The target was an FBD domain-containing protein from Brassicaceae.

Target sequence, possibly a single domain: MPEVVEAKVVFIYSNPEKLMRSLTSVKRLSLCLSASMLQHNIGFYQLVHLELCGCRPKWWDLLTWMLESSPKLQVLKLNKCEERCYRFIKPIEGCWRQPSSVPKCLLLHLNTFEWKYYNRRQEEKKLVAYILENTRHLKIAAFTAWKLKELWKLKELVSLPRASSSCQLLFD

Starting nanobody, numbered sequentially along its chain: QLQLVESGGGLVQAGGSMRLSCAASGTISTWSAGWHRQAPGKQRELVAKIHKSETAADDSVKGRFTISRDNTKNTVYLQMNSLKVEDTAVYYCAASDSLRPASLYWGQGTQVTVSS

Backbone model:
Amino acid sequence: MPEVVEAKVVFIYSNPEKLMRSLTSVKRLSLCLSASMLQHNIGFYQLVHLELCGCRPKWWDLLTWMLESSPKLQVLKLNKCEERCYRFIKPIEGCWRQPSSVPKCLLLHLNTFEWKYYNRRQEEKKLVAYILENTRHLKIAAFTAWKLKELWKLKELVSLPRASSSCQLLFD
Amino acid sequence: QLQLVESGGGLVQAGGSMRLSCAASGTISTWSAGWHRQAPGKQRELVAKIHKSETAADDSVKGRFTISRDNTKNTVYLQMNSLKVEDTAVYYCAASDSLRPASLYWGQGTQVTVSS
């Protein structure tokens, strides 16, 4: 599939290894699943736009792996898995473990970070802090709250250290 | 692309009232819309937000400022009552498609000056 530019993968219950290996040349990818890909040396060297959604603990591992496997990534969008998990939507479970070294995409290319339905959990804040502190060219970090009444509580993120002095935090 | 135009600003005495309007060049009835303000030497801050039928406002203006909209006119309003000198700022209208919150549209701003 060398001519595939964009793909959306919505799998929750199985390891999509064969499909994911066929998508290594895409520029835009949307993954709505929580399966881990950590045991596979798959690189997404053309990927510039990634959307991840999920609500299971394995989602954290997928996130870290995608960051490490996508060196040219420019846009990262996170949301809870509304399109697939909406019947049993819950706060993201489990713990995020930061990468042992800062992924190249954060250092070199990522300019847009978005989190839809950010829920202010401790692990979510840890990830946001890591992204803001290590993403040197970040222009926009945008967050939506679960409820409009909670929106002003997201201002707690304004005090987090930022590697990019020009980064704007947007709360919607 | 979408354009937002604010109006209604000006000079008002403390304790007075003022209504700001933000006219959109296109349909924003399903969008999130809000008002921000920036006082001299300070960072722009969110004042009030409306999405669908839900509204919220910053604690510093709660009970004094009310955001509303008229979807037939594609216009968002900020009713400001009991104005204080510290409300002096440039007020900006902002709107975003709820599907793309990183793509926020801004108006040019309207000055509100509250004199004592």
């Amino acid at each position: 599939m060398p001519e595939v530019v964009e793909a959306k993968v919505v799998f929750i219950y199985s390891n999509p290894e064969k499909l994911m290996r066929s998508l290594t040349s895409v520029k835009r990818l949307s993954l709505c699943l929580s399966a881990s890909m950590l045991q596979h040396n798959i690189g997404f060297y053309q990927l510039v736009h990634l959307e991840l959604c999920g609500c299971r603990p394995k989602w954290w591992d997928l996130l870290t792996w995608m960051l490490e496997s996508s060196p040219k990534l420019q846009v990262l969008k996170l949301n809870k898995c509304e399109e697939r998990c909406y019947r049993f939507i819950k706060p993201i479970e489990g713990c995020w473990r930061q990468p042992s070294s800062v992924p190249k995409c954060l250092l070199l290319h990522l300019n847009t970070f978005e989190w839809k339905y950010y829920n202010r959990r401790q692990e979510e804040k840890k990830l946001v802090a890591y992204i803001l502190e290590n993403t040197r060219h970040l222009k926009i970090a945008a967050f939506t709250a679960w409820k409009l009444k909670e929106l002003w509580k997201l201002k707690e993120l304004v005090s987090l250290p930022r590697a990019s002095s020009s980064c704007q935090l947007l709360f919607d | 692309q979408l354009q937002l135009v604010e109006s209604g600003g000006g000079l008002v005495q403390a304790g007075g009232s003022m209504r700001l309007s933000c006219a959109a060049s296109g349909t924003i009835s399903t969008w999130s819309a809000g008002w921000h303000r920036q006082a001299p030497g300070k960072q722009r801050e969110l004042v009030a937000k409306i999405h669908k039928s839900e509204t919220a406002a910053d604690d510093s203006v709660k009970g004094r400022f009310t955001i509303s909209r008229d979807n037939t006119k594609n216009t968002v309003y900020l009713q400001m009552n009991s104005l204080k000198v510290e409300d002096t700022a440039v007020y900006y209208c902002a709107a975003s498609d709820s599907l793309r919150p990183a793509s926020l549209y801004w108006g040019q701003g309207t000055q509100v000056t509250v004199s004592s």

All structures and binding outcomes here are predictions from modeled complexes, not measurements.

The first variant changed the nanobody's Ala57 to Val in CDR2, with Ser96 to Leu and Ser98 to Ile in CDR3, and scored below the starting design, which remained the baseline. Ser96 had formed a hydrogen bond with the target's Asp172, while Ala57 and Ser98 had only grazed the target's Trp152 and Lys116, respectively. The variant could not be placed reliably on the target. Leucine cannot make serine's side-chain hydrogen bond, but any of the three substitutions could have contributed.

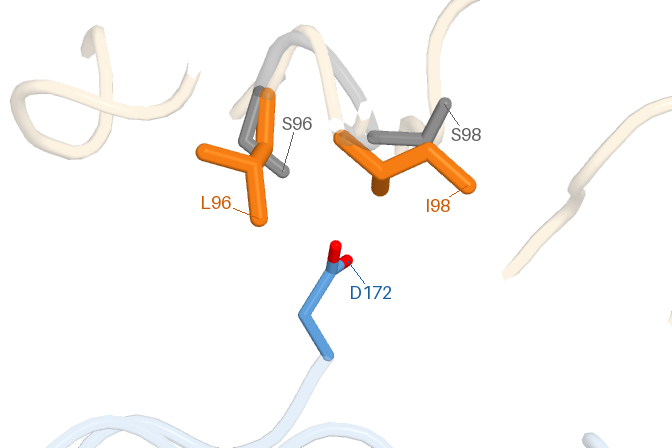
Ser96 to Leu and Ser98 to Ile, laid onto the baseline pose near target Asp172, with old side chains gray, new ones orange and target residues blue. Each close-up shows one of several predicted models, with close polar atoms joined by dashes; only those that persist from model to model count as bonds in the text.

Ser96 to Phe, tried alone, was predicted to be very harmful. It removed the hydroxyl that had bonded to the target's Asp172, and no dependable pose emerged. In this baseline, the ring apparently either found no room or could not make up for the lost bond.

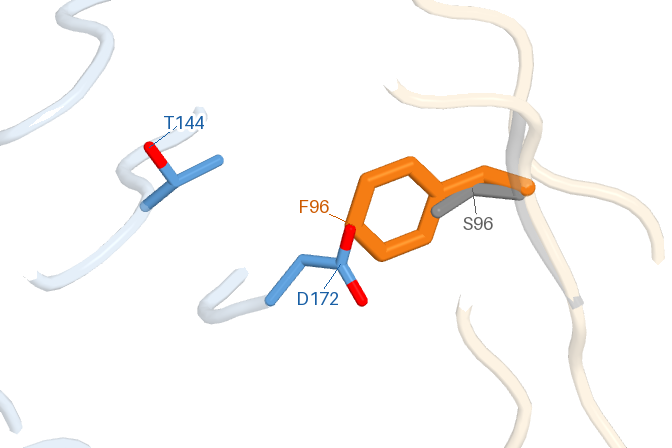
Ser96 to Phe, laid onto the baseline pose beside target Thr144 and Asp172.

With Lys49 to Phe in CDR2 and Ala102 to Trp in CDR3, the nanobody was far less likely to bind, by the model. Lys49 had rested against the target's Leu148 and Leu151 and formed a salt bridge with its Asp172, while the backbone of Ala102 had bonded to the target's Glu114. The new contacts were uncertain. Losing the charge was a plausible cost, though it could not be separated from the added bulk of tryptophan.

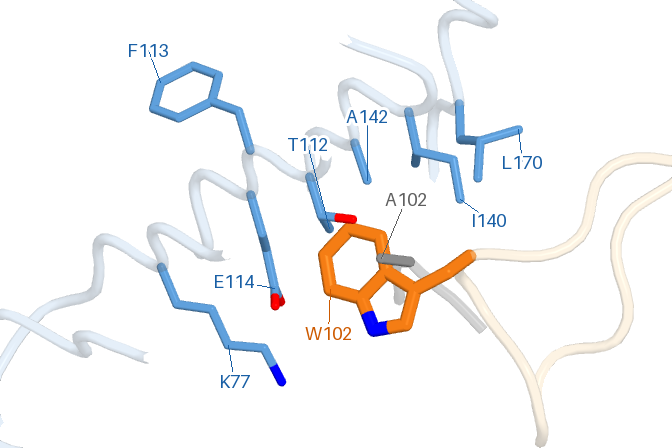
Ala102 to Trp among target Lys77, Thr112, Glu114, Ile140 and Ala142.

Pairing Glu54 to Phe in CDR2 with Leu104 to Tyr in CDR3 gave a variant that scored far below the baseline. Glu54 had lain against the target's Leu148, and Leu104 had brushed its Leu170. Either aromatic ring may have been hard to accommodate, but without a trustworthy pose the cause stayed open.

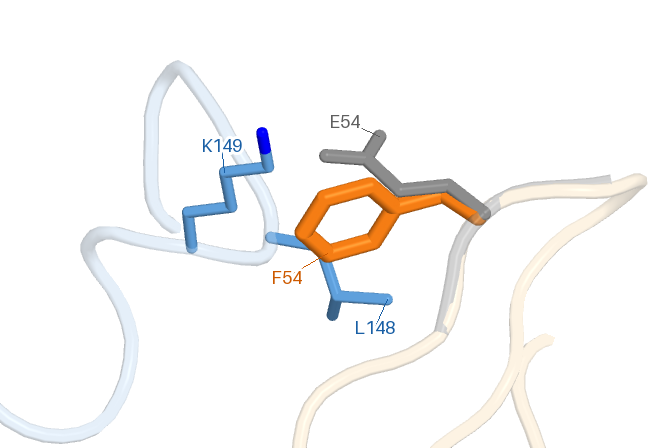
Glu54 to Phe, laid onto the baseline pose near target Leu148 and Lys149.

Two CDR3 substitutions, Leu99 to Trp and Ala102 to Phe, were together predicted to be harmless, but brought no gain and were not kept. The nanobody shifted, and position 102 traded its backbone bond to the target's Glu114 for packing against target Glu51, Lys77, Leu78 and Asn79. Trp99 made only a glancing contact. The nanobody's His36 replaced its Ser32 as a partner of the target's Asp172, so gains and losses seem to have balanced.

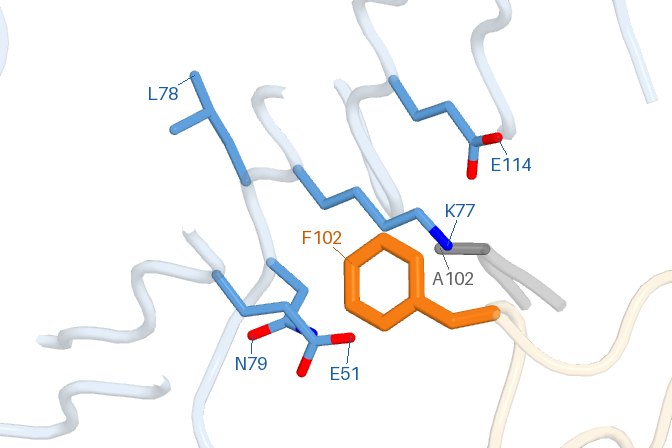
Ala102 to Phe near target Glu51, Lys77, Leu78, Asn79 and Glu114, with the baseline laid onto the new pose.

Ser32 to Ile in CDR1, combined with Ala102 to Val, was predicted to be harmful. Ser32 had bonded to the target's Asp172, and the Ala102 backbone to its Glu114. The variant's placement was unresolved. Isoleucine has no hydroxyl to offer a carboxylate, and valine branches close to the backbone, so either bond might have suffered.

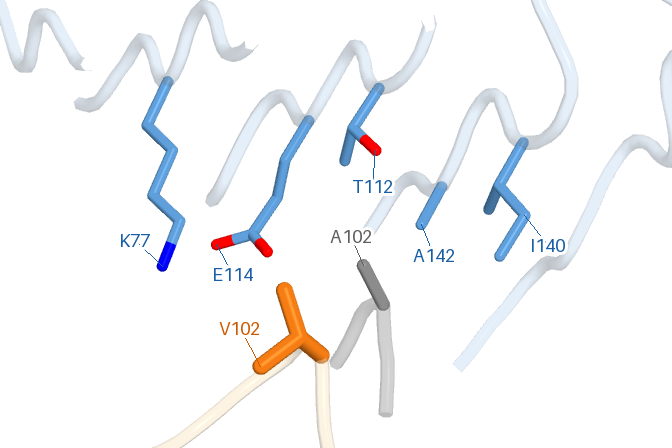
Ala102 to Val, laid onto the baseline pose among target Lys77, Thr112, Glu114, Ile140 and Ala142.

The single CDR3 substitution Pro101 to Ser scored below the baseline. The proline ring had sat against the target's Glu114 and Thr144, and the serine variant gave no reliable complex. A small polar residue may have supplied too little packing surface here.

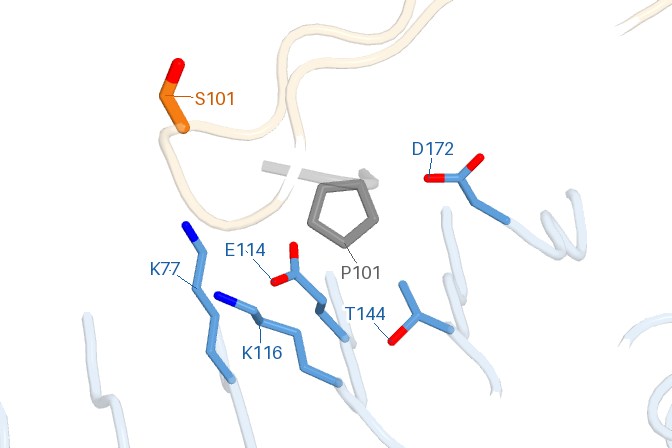
Pro101 to Ser, laid onto the baseline pose near target Glu114, Lys116 and Thr144.

A variant carrying Ala56 to Ile in CDR2, Ser96 to Arg and Ala102 to Val was less likely to bind, by the model. Ala56 had nestled against the target's Leu148 and Trp152, while the other two had bonded to its Asp172 and Glu114. Isoleucine might suit a hydrophobic patch and arginine an acid, but all three replacements were larger. Crowding was one possible explanation, with no firm pose to confirm it.

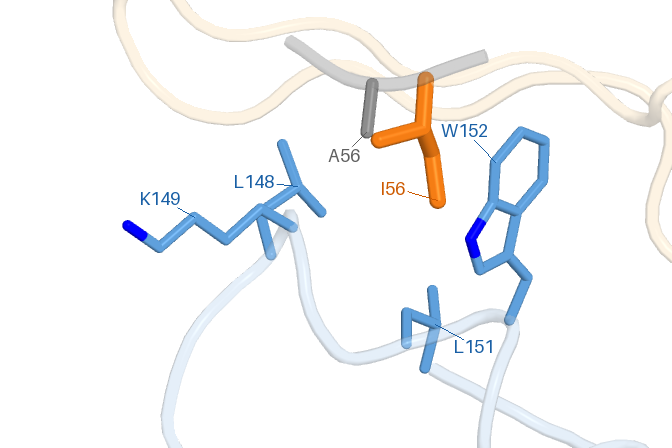
Ala56 to Ile beside target Leu148, Lys149, Leu151 and Trp152.

Ala102 to Ser, on its own, was predicted to be helpful and became part of the baseline. Serine kept the backbone hydrogen bond to the target's Glu114, added another through its hydroxyl and packed against the same residue. A small donor beside a carboxylate was the likely source of the gain. Elsewhere, the nanobody's His36 and Lys49 gained hydrogen bonds to the target's Asp172, and the Ser98 backbone gained one to the target's Lys116. Ser32 let go of target Asp172, and Lys49 of target Leu151.

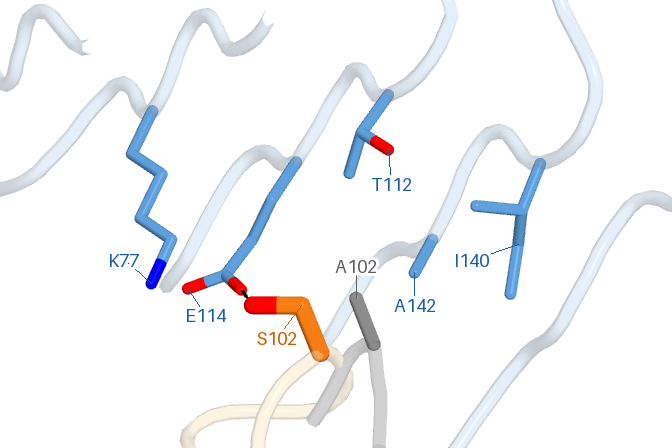
Ala102 to Ser among target Lys77, Thr112, Glu114, Ile140 and Ala142.

His51 to Arg in CDR2, together with Ser96 to Phe, scored above that baseline, and both were carried forward. Histidine had scarcely reached the target's Leu148. The longer arginine lay along target Thr144 and Leu148 and bonded to the backbone of target Ala145 and Asp172. Ser96 by then had no steady contact, whereas Phe96 leaned against that same aspartate. The pose shifted, restoring the Ser32 bond to target Asp172 and bringing Glu54 into a bond with the backbone of target Leu148. Losses included the His36 bond and a salt bridge from the nanobody's Asp58 to the target's Lys155. Since Phe96 had fared badly alone, its effect appeared to depend on its surroundings, which now included both Arg51 and Ser102.

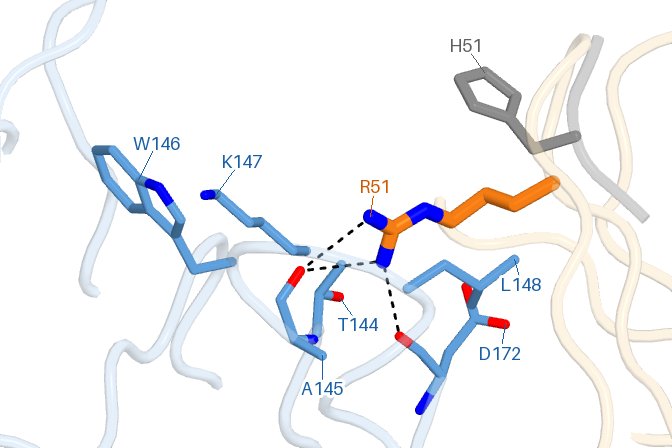
His51 to Arg beside target Thr144, Ala145, Leu148 and Asp172.

Trp31 to Tyr in CDR1 and Lys52 to Arg in CDR2 left the nanobody much less likely to bind, by the model. Neither original residue had held a steady contact with the target, and the variant had no well-defined pose. The contacts did not explain this result.

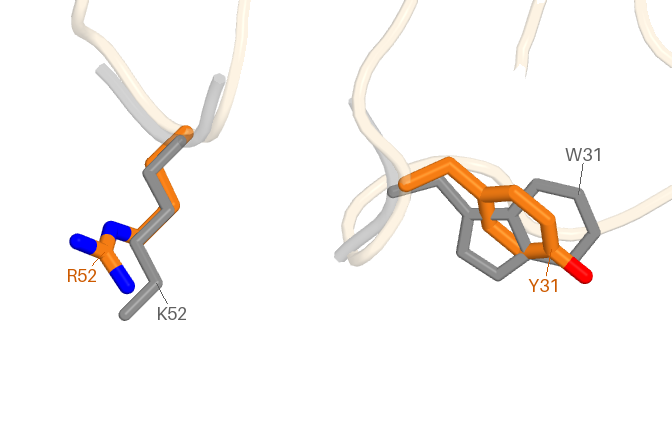
Lys52 to Arg and Trp31 to Tyr, laid onto the baseline pose, with no target residue close enough to draw.

Pro101 to Leu with Ser102 to Ala scored about level with the baseline and was not adopted. Leucine kept proline's contact with the target's Glu114 and exchanged target Ala142 for Thr112, consistent with a nonpolar side chain serving at this position. In this baseline Ser102 only skimmed the target's Ile140, as did alanine, which may explain why the hydroxyl was not missed.

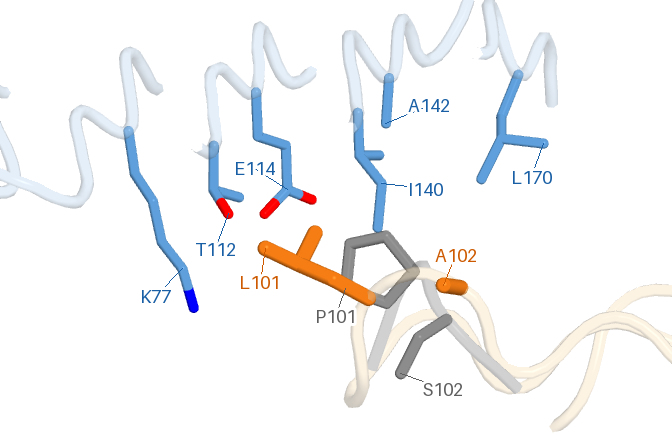
Pro101 to Leu and Ser102 to Ala near target Thr112, Glu114, Ile140 and Ala142.

In CDR2, Ile50 to Val and Ala56 to Ser were jointly predicted to be very harmful. Ile50 had been at the fringe of the target's Leu148, while the methyl group of Ala56 had fitted against target Leu148 and Trp152. No reliable pose was found. A hydroxyl may have been unwelcome on that hydrophobic patch, although shortening Ile50 could also have unsettled the loop.

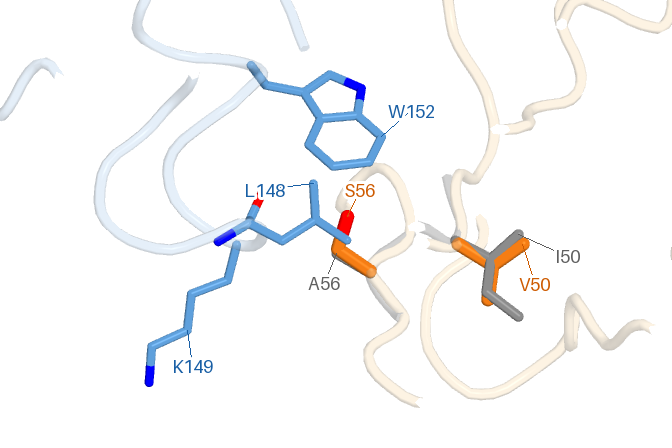
Ala56 to Ser and Ile50 to Val, laid onto the baseline pose near target Leu148, Lys149 and Trp152.

The combination of Ser32 to Leu, Arg51 to Gly and Leu99 to Ile scored far below the baseline. It removed both the hydroxyl that bonded to the target's Asp172 and the entire arginine side chain that reached the target's backbone. Leu99 had been only marginally in contact, so the first two substitutions were the likelier causes, though the variant's own contacts could not be established.

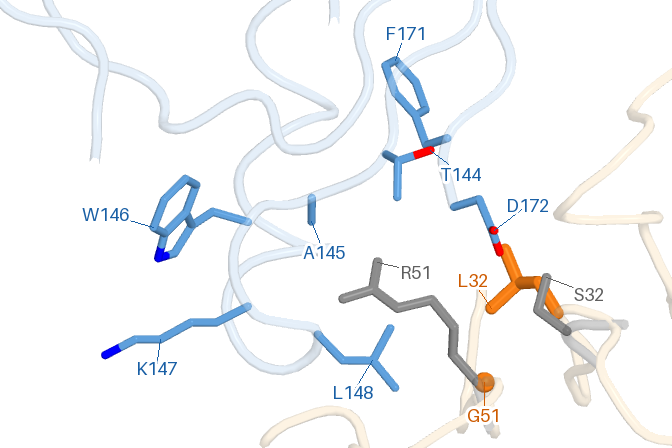
Arg51 to Gly and Ser32 to Leu, laid onto the baseline pose near target Thr144, Ala145, Leu148 and Asp172.

Changing only Lys49 to Ile made the nanobody far less likely to bind, by the model. Lysine had offered a hydrocarbon stem to the target's Leu148 and Leu151 and a charged tip to its Asp172. Isoleucine could offer only hydrocarbon, which pointed to the missing salt bridge, although the variant's position on the target was uncertain.

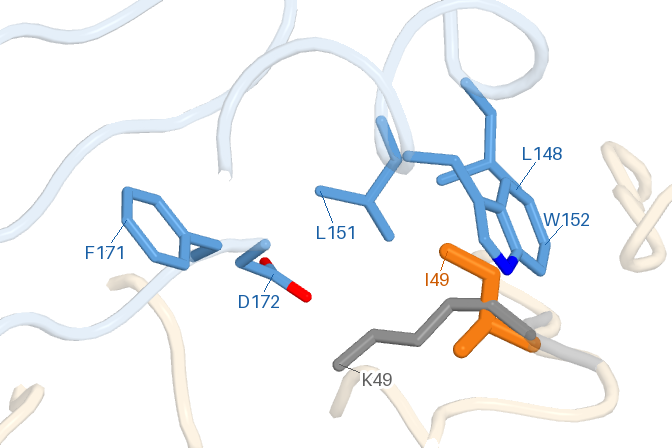
Lys49 to Ile, laid onto the baseline pose among target Leu148, Leu151, Trp152 and Asp172.

Asp58 to Gly in CDR2, with Leu99 to Val and Arg100 to Thr in CDR3, was predicted to be helpful, and all three entered the baseline. Arg100 had made no steady contact, but Thr100 packed against and hydrogen-bonded to the target's Lys77 and Glu114. A hydroxyl can both accept and donate, which suits such an oppositely charged pair. Ser102 also regained its bonds to target Glu114. Against this, Gly58 gave up aspartate's bond and packing with the target's Trp152, Val99 had no steady partner, and Pro101 left target Ala142. The contacts favored Thr100 as the explanation, but no variant isolated it.

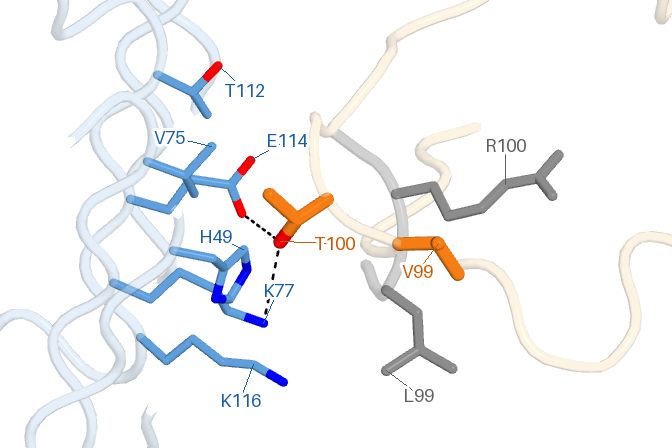
Arg100 to Thr and Leu99 to Val near target Lys77, Thr112, Glu114 and Lys116.

Lys49 to Leu scored far below the new baseline. Leucine still touched the target's Leu151 and Asp172, but lost the salt bridge and the contact with target Leu148. Other nanobody contacts went too: Arg51 left target Thr144, and Glu54 and Thr100 lost their bonds to target Leu148 and Lys77, respectively. Alongside the isoleucine and phenylalanine variants, this suggested that lysine's charge and reach helped hold the wider interface in place.

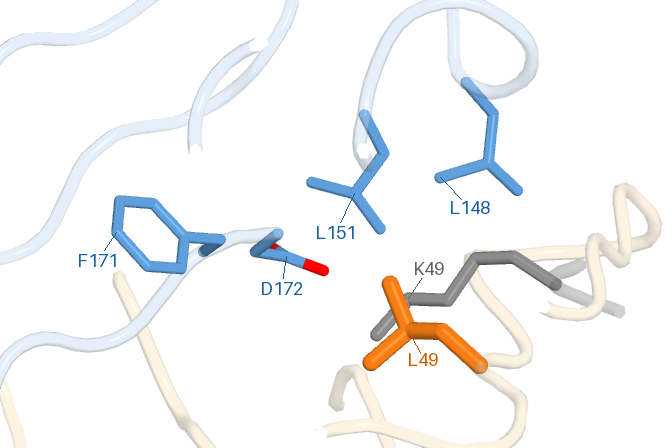
Lys49 to Leu among target Leu148, Leu151, Phe171 and Asp172.

Taken together, Ser32 to Lys, Arg51 to Val and Phe96 to Asn were predicted to be very harmful. Lys32 lost serine's bond to the target's Asp172 and formed no salt bridge in its place. Val51 still met the target's Leu148 but made none of arginine's backbone bonds. Asn96 bonded to target Asp172 while giving up the ring's packing against that residue and target Leu170. The pose shifted, and the new contacts, including a salt bridge from the nanobody's Glu45 to the target's Lys155, evidently did not compensate.

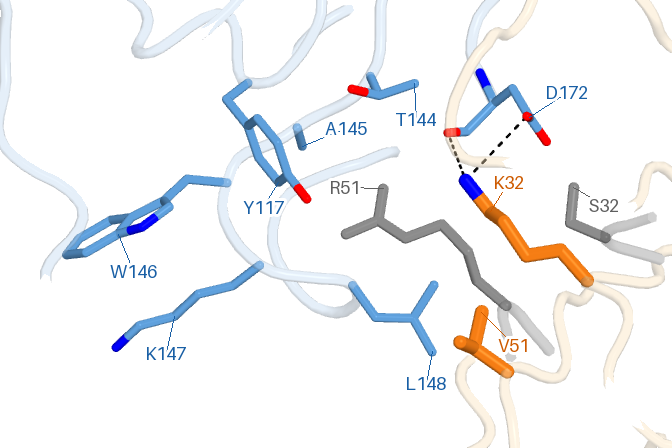
Arg51 to Val and Ser32 to Lys near target Thr144, Ala145, Leu148 and Asp172.

The best design overall carried His51 to Arg, Asp58 to Gly, Ser96 to Phe, Leu99 to Val, Arg100 to Thr and Ala102 to Ser. It scored far above the start, and its interface was predicted with confidence.

Final nanobody: QLQLVESGGGLVQAGGSMRLSCAASGTISTWSAGWHRQAPGKQRELVAKIRKSETAAGDSVKGRFTISRDNTKNTVYLQMNSLKVEDTAVYYCAAFDSVTPSSLYWGQGTQVTVSS

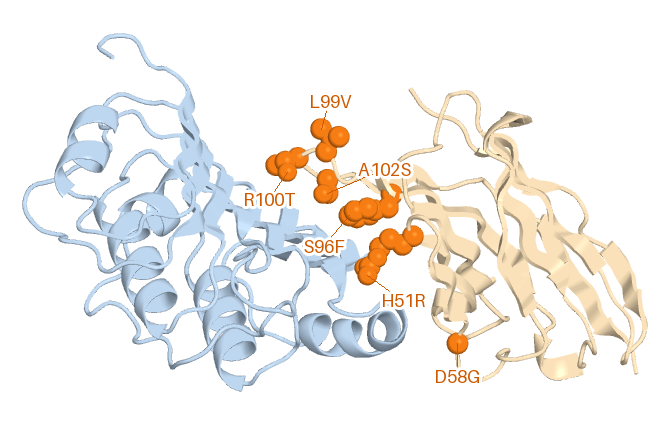
The whole final complex, with the target pale blue, the nanobody pale orange and the side chains that differ from the start as orange spheres.

The predictions favored a binder that surrounded the target's Asp172, with lysine at binder position 49 for the salt bridge, serine at 32 for a hydrogen bond, and arginine at 51 reaching the backbone of target Ala145 and Asp172. In that setting, the binder's Phe96 joined its Leu104 against target Leu170. The target's hydrophobic patch of Leu148, Leu151 and Trp152 was covered by the binder's framework Leu46, the small Ala56, Glu54 and the stem of Lys49. Near the target's Lys77 and Glu114, the favored design placed small hydroxyl side chains at binder positions 100 and 102, on either side of a nonpolar residue at 101.

The clearest thing to avoid, by these predictions, was a hydrophobic replacement for the binder's Lys49, and serine at 101 was also unfavorable alone. Variants that enlarged Ser32, shortened Arg51, made Ala56 bulkier or polar, or put aromatic rings at 54 and 104 all scored below their baselines, though those substitutions were only tested in combination.